# Nanobody variants against an anti-sigma factor antagonist

The target is an anti-sigma factor antagonist from Streptosporangiales.

Target sequence: MQHEHGLTVTLRPHSAHLHTVLVAGDLDHHTAFRLRAALDEIALAPGAGVVIDLSAMTFCDSTGISILVAAHQRAHEAGAALALAGMERDIVYVFQIMGLDRLLALYDTPEEAIAALRRPREG

Starting nanobody, numbered sequentially along the chain: QLQLVESGGGLVQAGGSLRLSCTASGSTTFMGWFRQGPGKEREFVAYIFSDIGFPYYADSVKGRFTISRDNAKNTLYLQMNSLKSEDTAVYYCAALVDGPRITHVWGKGTRVTVSS

Folding the sequences together gives this model.
């Protein structure tokens, strides 16, 4: 059997206005549609929040990054908050070099991201 | 390997305009502009993703610079208006490169000098 790298996306309501999205496996041009579809199921509105947990993500290509940025843009347009959590250090480094950490809220753990999205924030 | 070639740099008077171009040897999802001024570290200027088309700008250039791209030509543009002496820098094009690990590539840069 050939080595097939898949993506599992698990969407969970954490509270009435906060969802968590667990991403496990390879986020790339073959699999990104699964994340996009899961994110499209979330009703975004002012006061809503989304935490994308990337701690089980094993690979990410430029298509994967573009979907994460698009998710941020969609949340921003809706007046909602979005946070990314748990990315491996080498992917965080690419985000930092390319200035994406200035756009996207990055947290070491999903618990830290959840706590941050529950508190009032000044932008 | 993906290659990026910048052009359009030059000498311009303060308040003037200049248009930079960057041609990529292949398609990429992410392209952006960075710059390095005298005695400074390289800083981001603007970036854009081809599939969402939304630009993002550094605060120092917002309202004066406009990034755009022509995906058919694999070309990124930076329109620079209302130029100031502090915009003097070597401007670099950058892109993400897919592979076993995601990486990035820089062009060789094009020099912009803004004079009084």
């Amino acid at each position: 059997m050939q080595h097939e790298h898949g993506l599992t996306v698990t969407l969970r309501p954490h509270s009435a206005h906060l969802h968590t999205v667990l991403v496990a496996g390879d986020l790339d041009h073959h699999t990104a549609f699964r994340l996009r579809a899961a994110l499209d199921e979330i009703a975004l509105a002012p006061g809503a929040g989304v935490v994308i947990d990337l701690s089980a993500m094993t690979f990410c290509d430029s298509t994967g990054i573009s979907i994460l940025v698009a998710a941020h843009q969609r949340a921003h347009e809706a007046g909602a908050a979005l946070a990314l959590a748990g990315m491996e250090r080498d992917i965080v480094y690419v985000f930092q070099i390319m200035g994406l950490d200035r756009l996207l809220a990055l947290y070491d753990t999903p618990e830290e991201a959840i706590a941050a999205l529950r508190r009032p924030r000044e932008g | 390997q993906l290659q990026l070639v910048e052009s359009g740099g030059g000498l311009v008077q303060a308040g003037g305009s200049l248009r930079l171009s960057c041609t990529a040897s292949g398609s990429t999802t992410f392209m952006g502009w960075f710059r390095q001024g005298p005695g400074k570290e390289r800083e981001f200027v603007a970036y854009i993703f081809s599939d969402i088309g939304f630009p993002y700008y550094a605060d120092s250039v917002k309202g004066r610079f406009t990034i755009s791209r022509d995906n058919a030509k694999n070309t990124l543009y930076l329109q620079m208006n209302s130029l100031k002496s502090e915009d003097t820098a070597v401007y670099y094009c950058a892109a993400l490169v897919d592979g076993p690990r995601i990486t990035h590539v820089w062009g060789k840069g094009t020099r912009v000098t803004v004079s009084s």

All structures and effects on binding described here are computed predictions, not laboratory measurements.

## Design 1: I52→N

The starting binder, the initial reference, receives I52→N, and predicted binding is essentially unchanged. I52 rests against A70 on a target helix, whereas the polar asparagine finds no lasting partner. That small hydrophobic contact appears to contribute little, and the reference keeps I52.

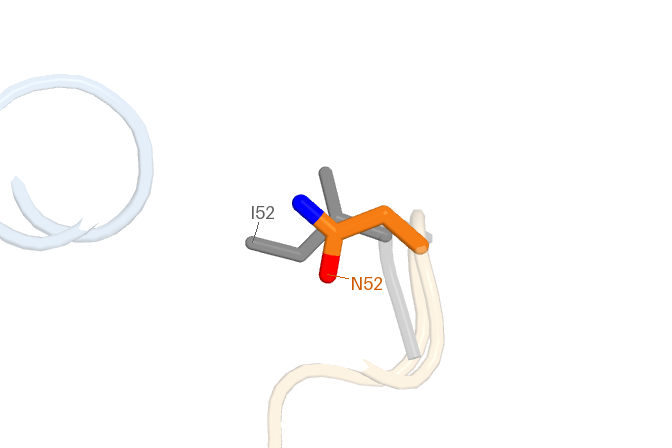
I52→N with the old binder laid onto the new pose, the old side chain in gray and the new in orange; target residues, otherwise blue, are too distant to appear. Only one of the repeated predictions is pictured each time, with dashes for its possible hydrogen bonds; the discussion ignores those that don't recur across predictions.

## Design 2: D98→H

D98→H is expected to weaken binding sharply. Binder D98 lies against target D61 and S62, hydrogen bonding to the serine's backbone and side chain despite the nearby negative charge of D61. The histidine variant cannot be placed reliably, so its contacts are unknown. A bulky ring may fit poorly where the short carboxylate accepts hydrogen bonds. D98 stays.

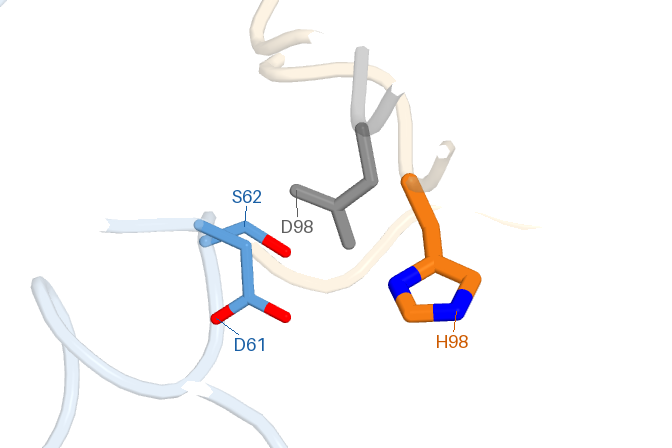
D98→H beside target D61 and S62.

## Design 3: Y47→M and D98→N

The variant carrying Y47→M and D98→N loses predicted affinity. Binder Y47 touches target L100 and L103, while methionine reaches only L100. Binder N98 preserves the hydrogen bonds to target S62 and removes the charge repulsion, but no longer fits closely against D61 and S62. Either loss of packing could be responsible, and neither mutation is kept.

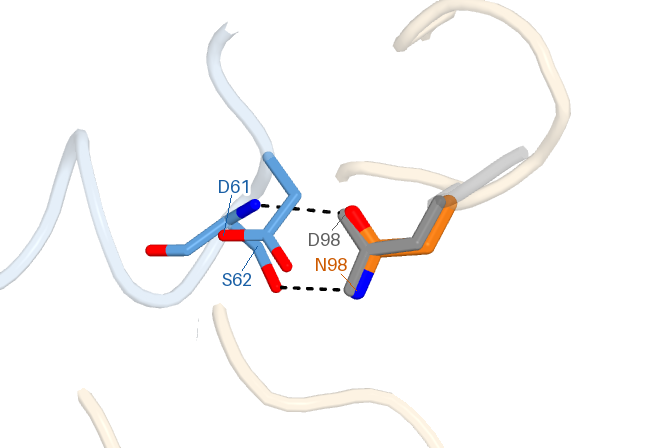
The D98→N mutation with target D61 and S62.

## Design 4: I52→F

The modelled grip of the I52→F variant neither tightens nor loosens. Phenylalanine retains the contact with target A70 and extends to S66. Elsewhere, binder Y47 meets target M98 and hydrogen bonds to its backbone. The extra contacts bring no clear benefit, which again suggests that position 52 is tolerant. The reference is unchanged.

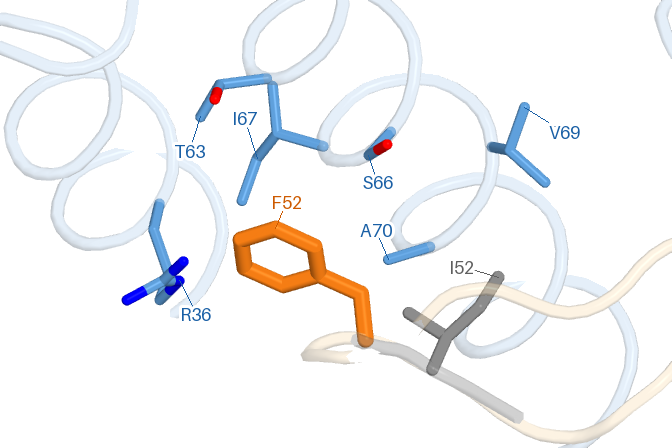
I52→F among target residues including S66, V69 and A70.

## Design 5: I102→V

The binder receives I102→V, and computed binding stays about the same. I102 lies against target D61, S62 and I65, while the shorter valine touches I65 and V94. Binder Y47 also gains a hydrogen bond to the backbone of target M98. The trade appears roughly even, and I102 remains.

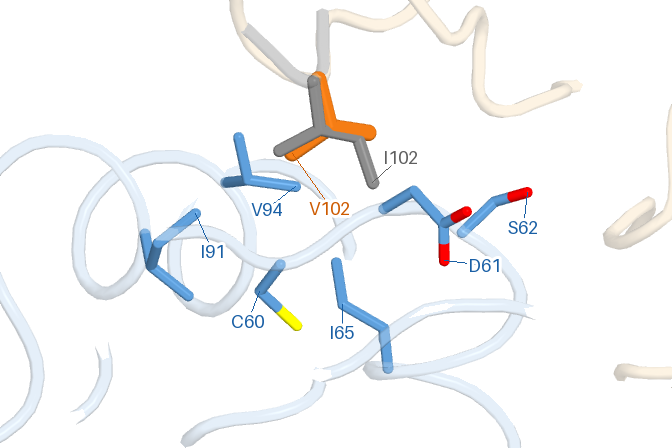
I102→V near target D61, S62, I65 and V94.

## Design 6: I102→Y

I102→Y is predicted to weaken binding greatly. Tyrosine gives up the isoleucine's contacts with target D61, S62 and I65 and rests only against V94, although binder Y47 picks up target M98. The large ring probably cannot fit the space that accommodates isoleucine or valine. The mutation is dropped.

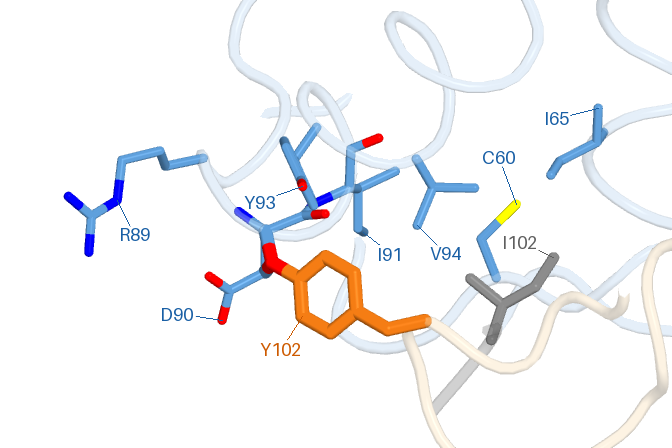
I102→Y with target residues including I65, D90, Y93 and V94.

## Design 7: A94→W

The A94→W variant loses affinity in the prediction. Binder A94 only grazes target M98, and tryptophan makes fuller contact with it. Binder Y47 also reaches that methionine and binder W106 meets target I97, but binder L96 loses its hold on M98. The indole may disturb existing packing more than it adds to it. A94 stays.

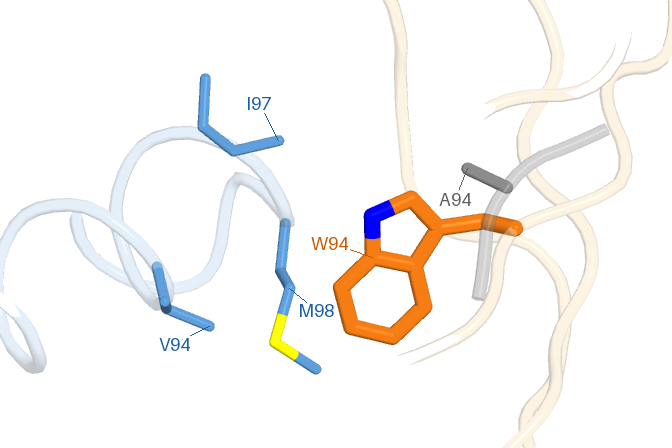
A94→W facing target V94, I97 and M98.

## Design 8: H104→Y

The predicted grip of the H104→Y variant loosens. Like histidine, tyrosine lies against target I97 and M98, and it adds a hydrogen bond to the M98 backbone. These contacts do not explain the decline, though fitting a hydroxyl into a hydrophobic patch may cost more than the bond returns. The reference keeps H104.

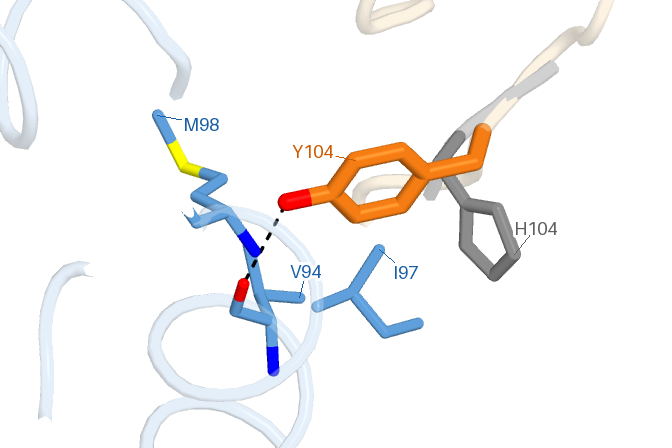
H104→Y beside target V94, I97 and M98.

## Design 9: P55→T

The binder receives P55→T, and predicted binding improves. Neither residue makes lasting contact with the target, but the neighbours gain some: binder I52 reaches target S66, and binder F54 settles against target V69 and L103. Removing proline's backbone constraint may let this loop lie better against the target helices. This design becomes the reference.

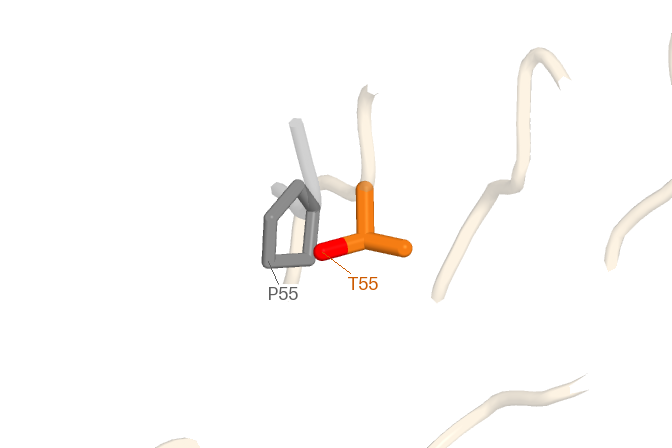
P55→T, with no target residue near enough to be drawn.

## Design 10: H104→F

H104→F is expected to improve binding. Phenylalanine keeps the histidine's contacts with target I97 and M98 and adds V94. Around it, binder F44 gains target M98 and G99, binder F34 shifts from M98 to I97, and binder F49 loses target V69 and L100.

A wholly nonpolar ring plausibly suits this hydrophobic patch better than histidine or tyrosine, both of which carry polar groups. The reference now contains T55 and F104.

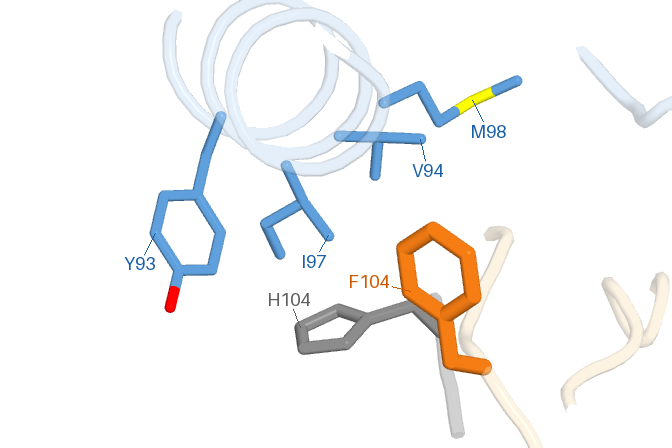
H104→F with target Y93, V94, I97 and M98.

## Design 11: F49→T

The F49→T variant suffers a large loss of predicted affinity. F49 spans target I65, S66 and M98, while threonine reaches only S66. Binder D51 also loses its hydrogen bond to target S66, and binder F44 and I52 lose target M98 and V69, respectively.

New contacts, including a hydrogen bond from binder Y56 to target H72, do not compensate. The ring likely fills a central space that a small polar side chain leaves open, and F49 is retained.

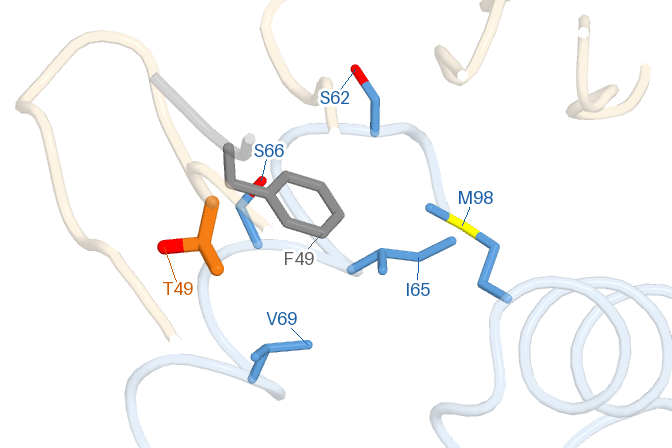
F49→T among target S62, I65, S66, V69 and M98.

## Design 12: Y47→I and I102→S

With Y47→I and I102→S together, the modelled grip tightens. Binder I47 gives up the tyrosine's hydrogen bond to the target M98 backbone but touches both M98 and L100, a hydrophobic pair suited to an aliphatic side chain. Binder S102 only brushes target F59 through S62, where isoleucine sat against D61 and S62.

Binder T29 also gains packing with target S62, and binder F49 recovers target V69 and L100. This design alone cannot divide the credit, and both mutations enter the reference.

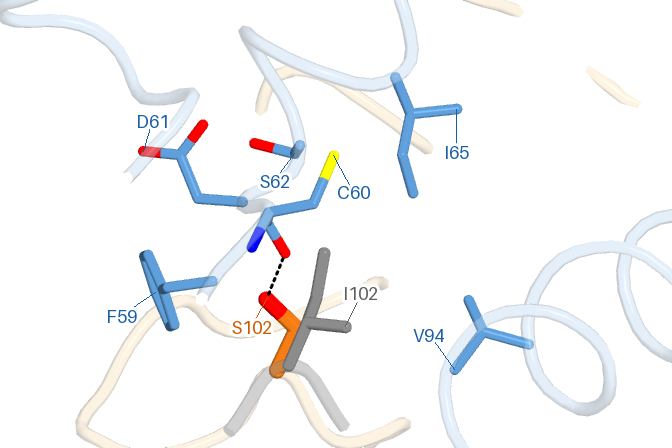
I102→S near target F59, C60, D61 and S62.

## Design 13: S102→I

The binder receives the reversion S102→I, with no appreciable change in predicted binding. Isoleucine replaces the serine's glancing contacts with closer packing against target D61, S62 and I65, while binder T29 and L96 lose their packing with target S62 and V94, respectively. The tie points to I47 as the source of the gain in design 12. The reference keeps S102.

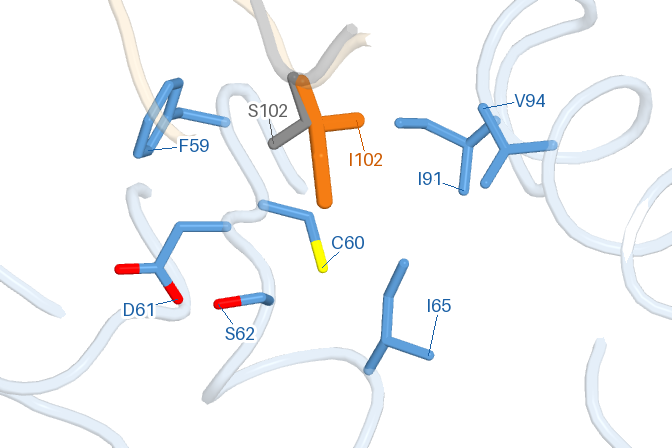
S102→I with target residues including D61, S62 and I65.

## Design 14: S102→I and F104→H

S102→I combined with F104→H is expected to weaken binding severely. Binder I102 again meets target D61, S62 and I65, while H104 holds target I97 and M98 but misses V94. Binder I47 comes away from target M98 and L100, although binder A94 and W106 now touch M98. Since S102→I alone is neutral, the histidine is the likely cause. Neither mutation is kept.

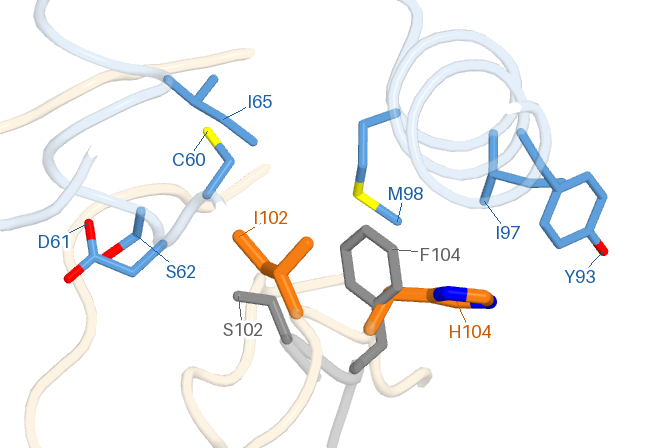
S102→I and F104→H near target D61, S62, I65, I97 and M98.

## Design 15: D98→L

The D98→L variant loses much of its computed affinity. Leucine still lies against target D61 and S62, but its side chain cannot form the aspartate's hydrogen bonds to S62. Binder T29 also loses its packing with that serine. Those bonds seem to matter more than relief from charge repulsion, and D98 stays.

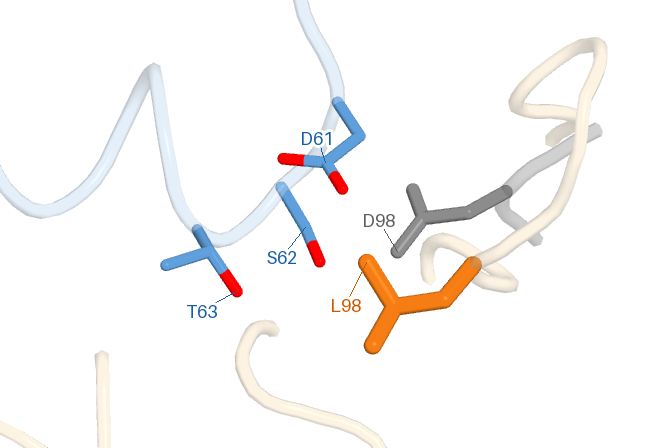
D98→L beside target D61, S62 and T63.

## Design 16: F104→H

The predicted grip of the F104→H variant loosens greatly. Phenylalanine covers target V94, I97 and M98, whereas histidine keeps only I97. Binder I47 and F49 lose target M98, and binder F44 loses target G99. Gains elsewhere, such as binder F30 against target I65, do not make up the difference. This mutation is enough to account for design 14, and it suggests that F104 supports the surrounding hydrophobic cluster. The reference stands.

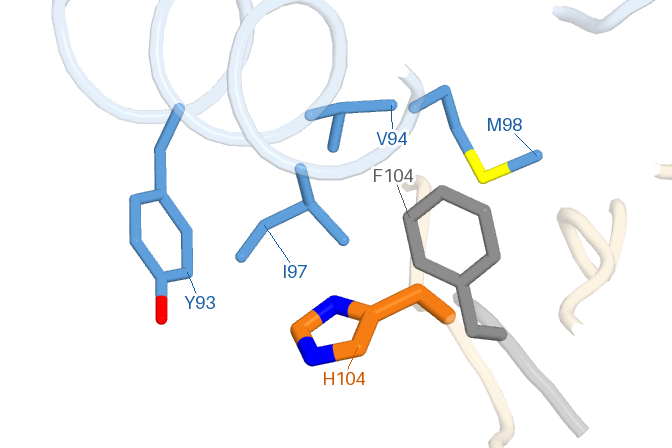
F104→H facing target Y93, V94, I97 and M98.

## Design 17: I47→Y

The binder receives I47→Y, and the predicted outcome is a steep decline. Tyrosine touches target M98 and restores the hydrogen bond to its backbone, but loses L100. Binder F49 also loses target V69 and L100, and binder T29 its packing with target S62. The compact isoleucine appears to allow a better fit across the site, so I47 remains.

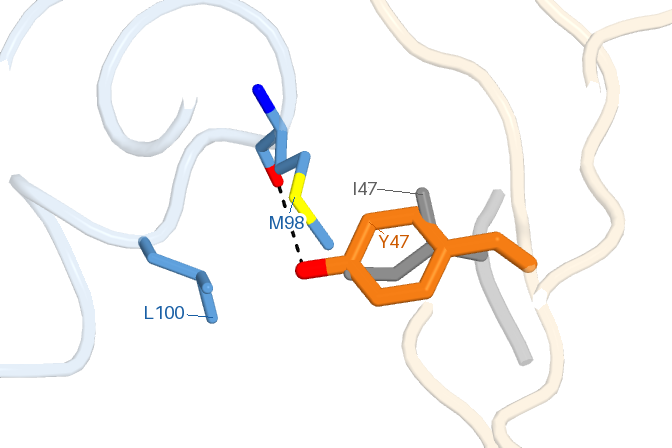
I47→Y with target M98 and L100.

## The best design and what the target favors

Design 12 is the best overall, carrying Y47→I, P55→T, I102→S and H104→F. It is predicted to bind far better than the start, and its interface is modelled with confidence.

Final sequence: QLQLVESGGGLVQAGGSLRLSCTASGSTTFMGWFRQGPGKEREFVAIIFSDIGFTYYADSVKGRFTISRDNAKNTLYLQMNSLKSEDTAVYYCAALVDGPRSTFVWGKGTRVTVSS

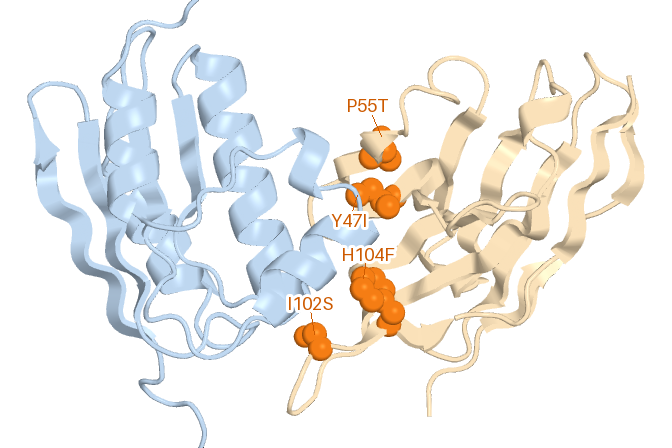
The whole final complex, with the target in pale blue, the binder in pale orange and the side chains that differ from the start as orange spheres.

The predictions favor a binder that surrounds target M98 and its hydrophobic neighbours with well-fitted nonpolar side chains. Binder F104 covers target V94, I97 and M98, binder I47 meets M98 and L100, and binder F49 bridges that patch and the target helix bearing I65, S66 and V69. Threonine is preferred to proline at binder position 55, probably through its effect on the loop.

At the polar edge, the predictions favor binder D98, a short hydrogen bond acceptor for target S62, even beside the like charge of D61. Binder D51 hydrogen bonds to target S66 and binder R101 forms a salt bridge with target D90, though no mutation tests either. Binder position 52 tolerates isoleucine, asparagine or phenylalanine, and position 102 accepts serine, valine or isoleucine.

In the binder, the predictions disfavor bulky aromatics at 94 and 102, rings with polar groups at 104, threonine at 49, tyrosine at 47, and histidine or leucine at 98. Around target M98, they favor a snug hydrophobic fit over an added hydrogen bond.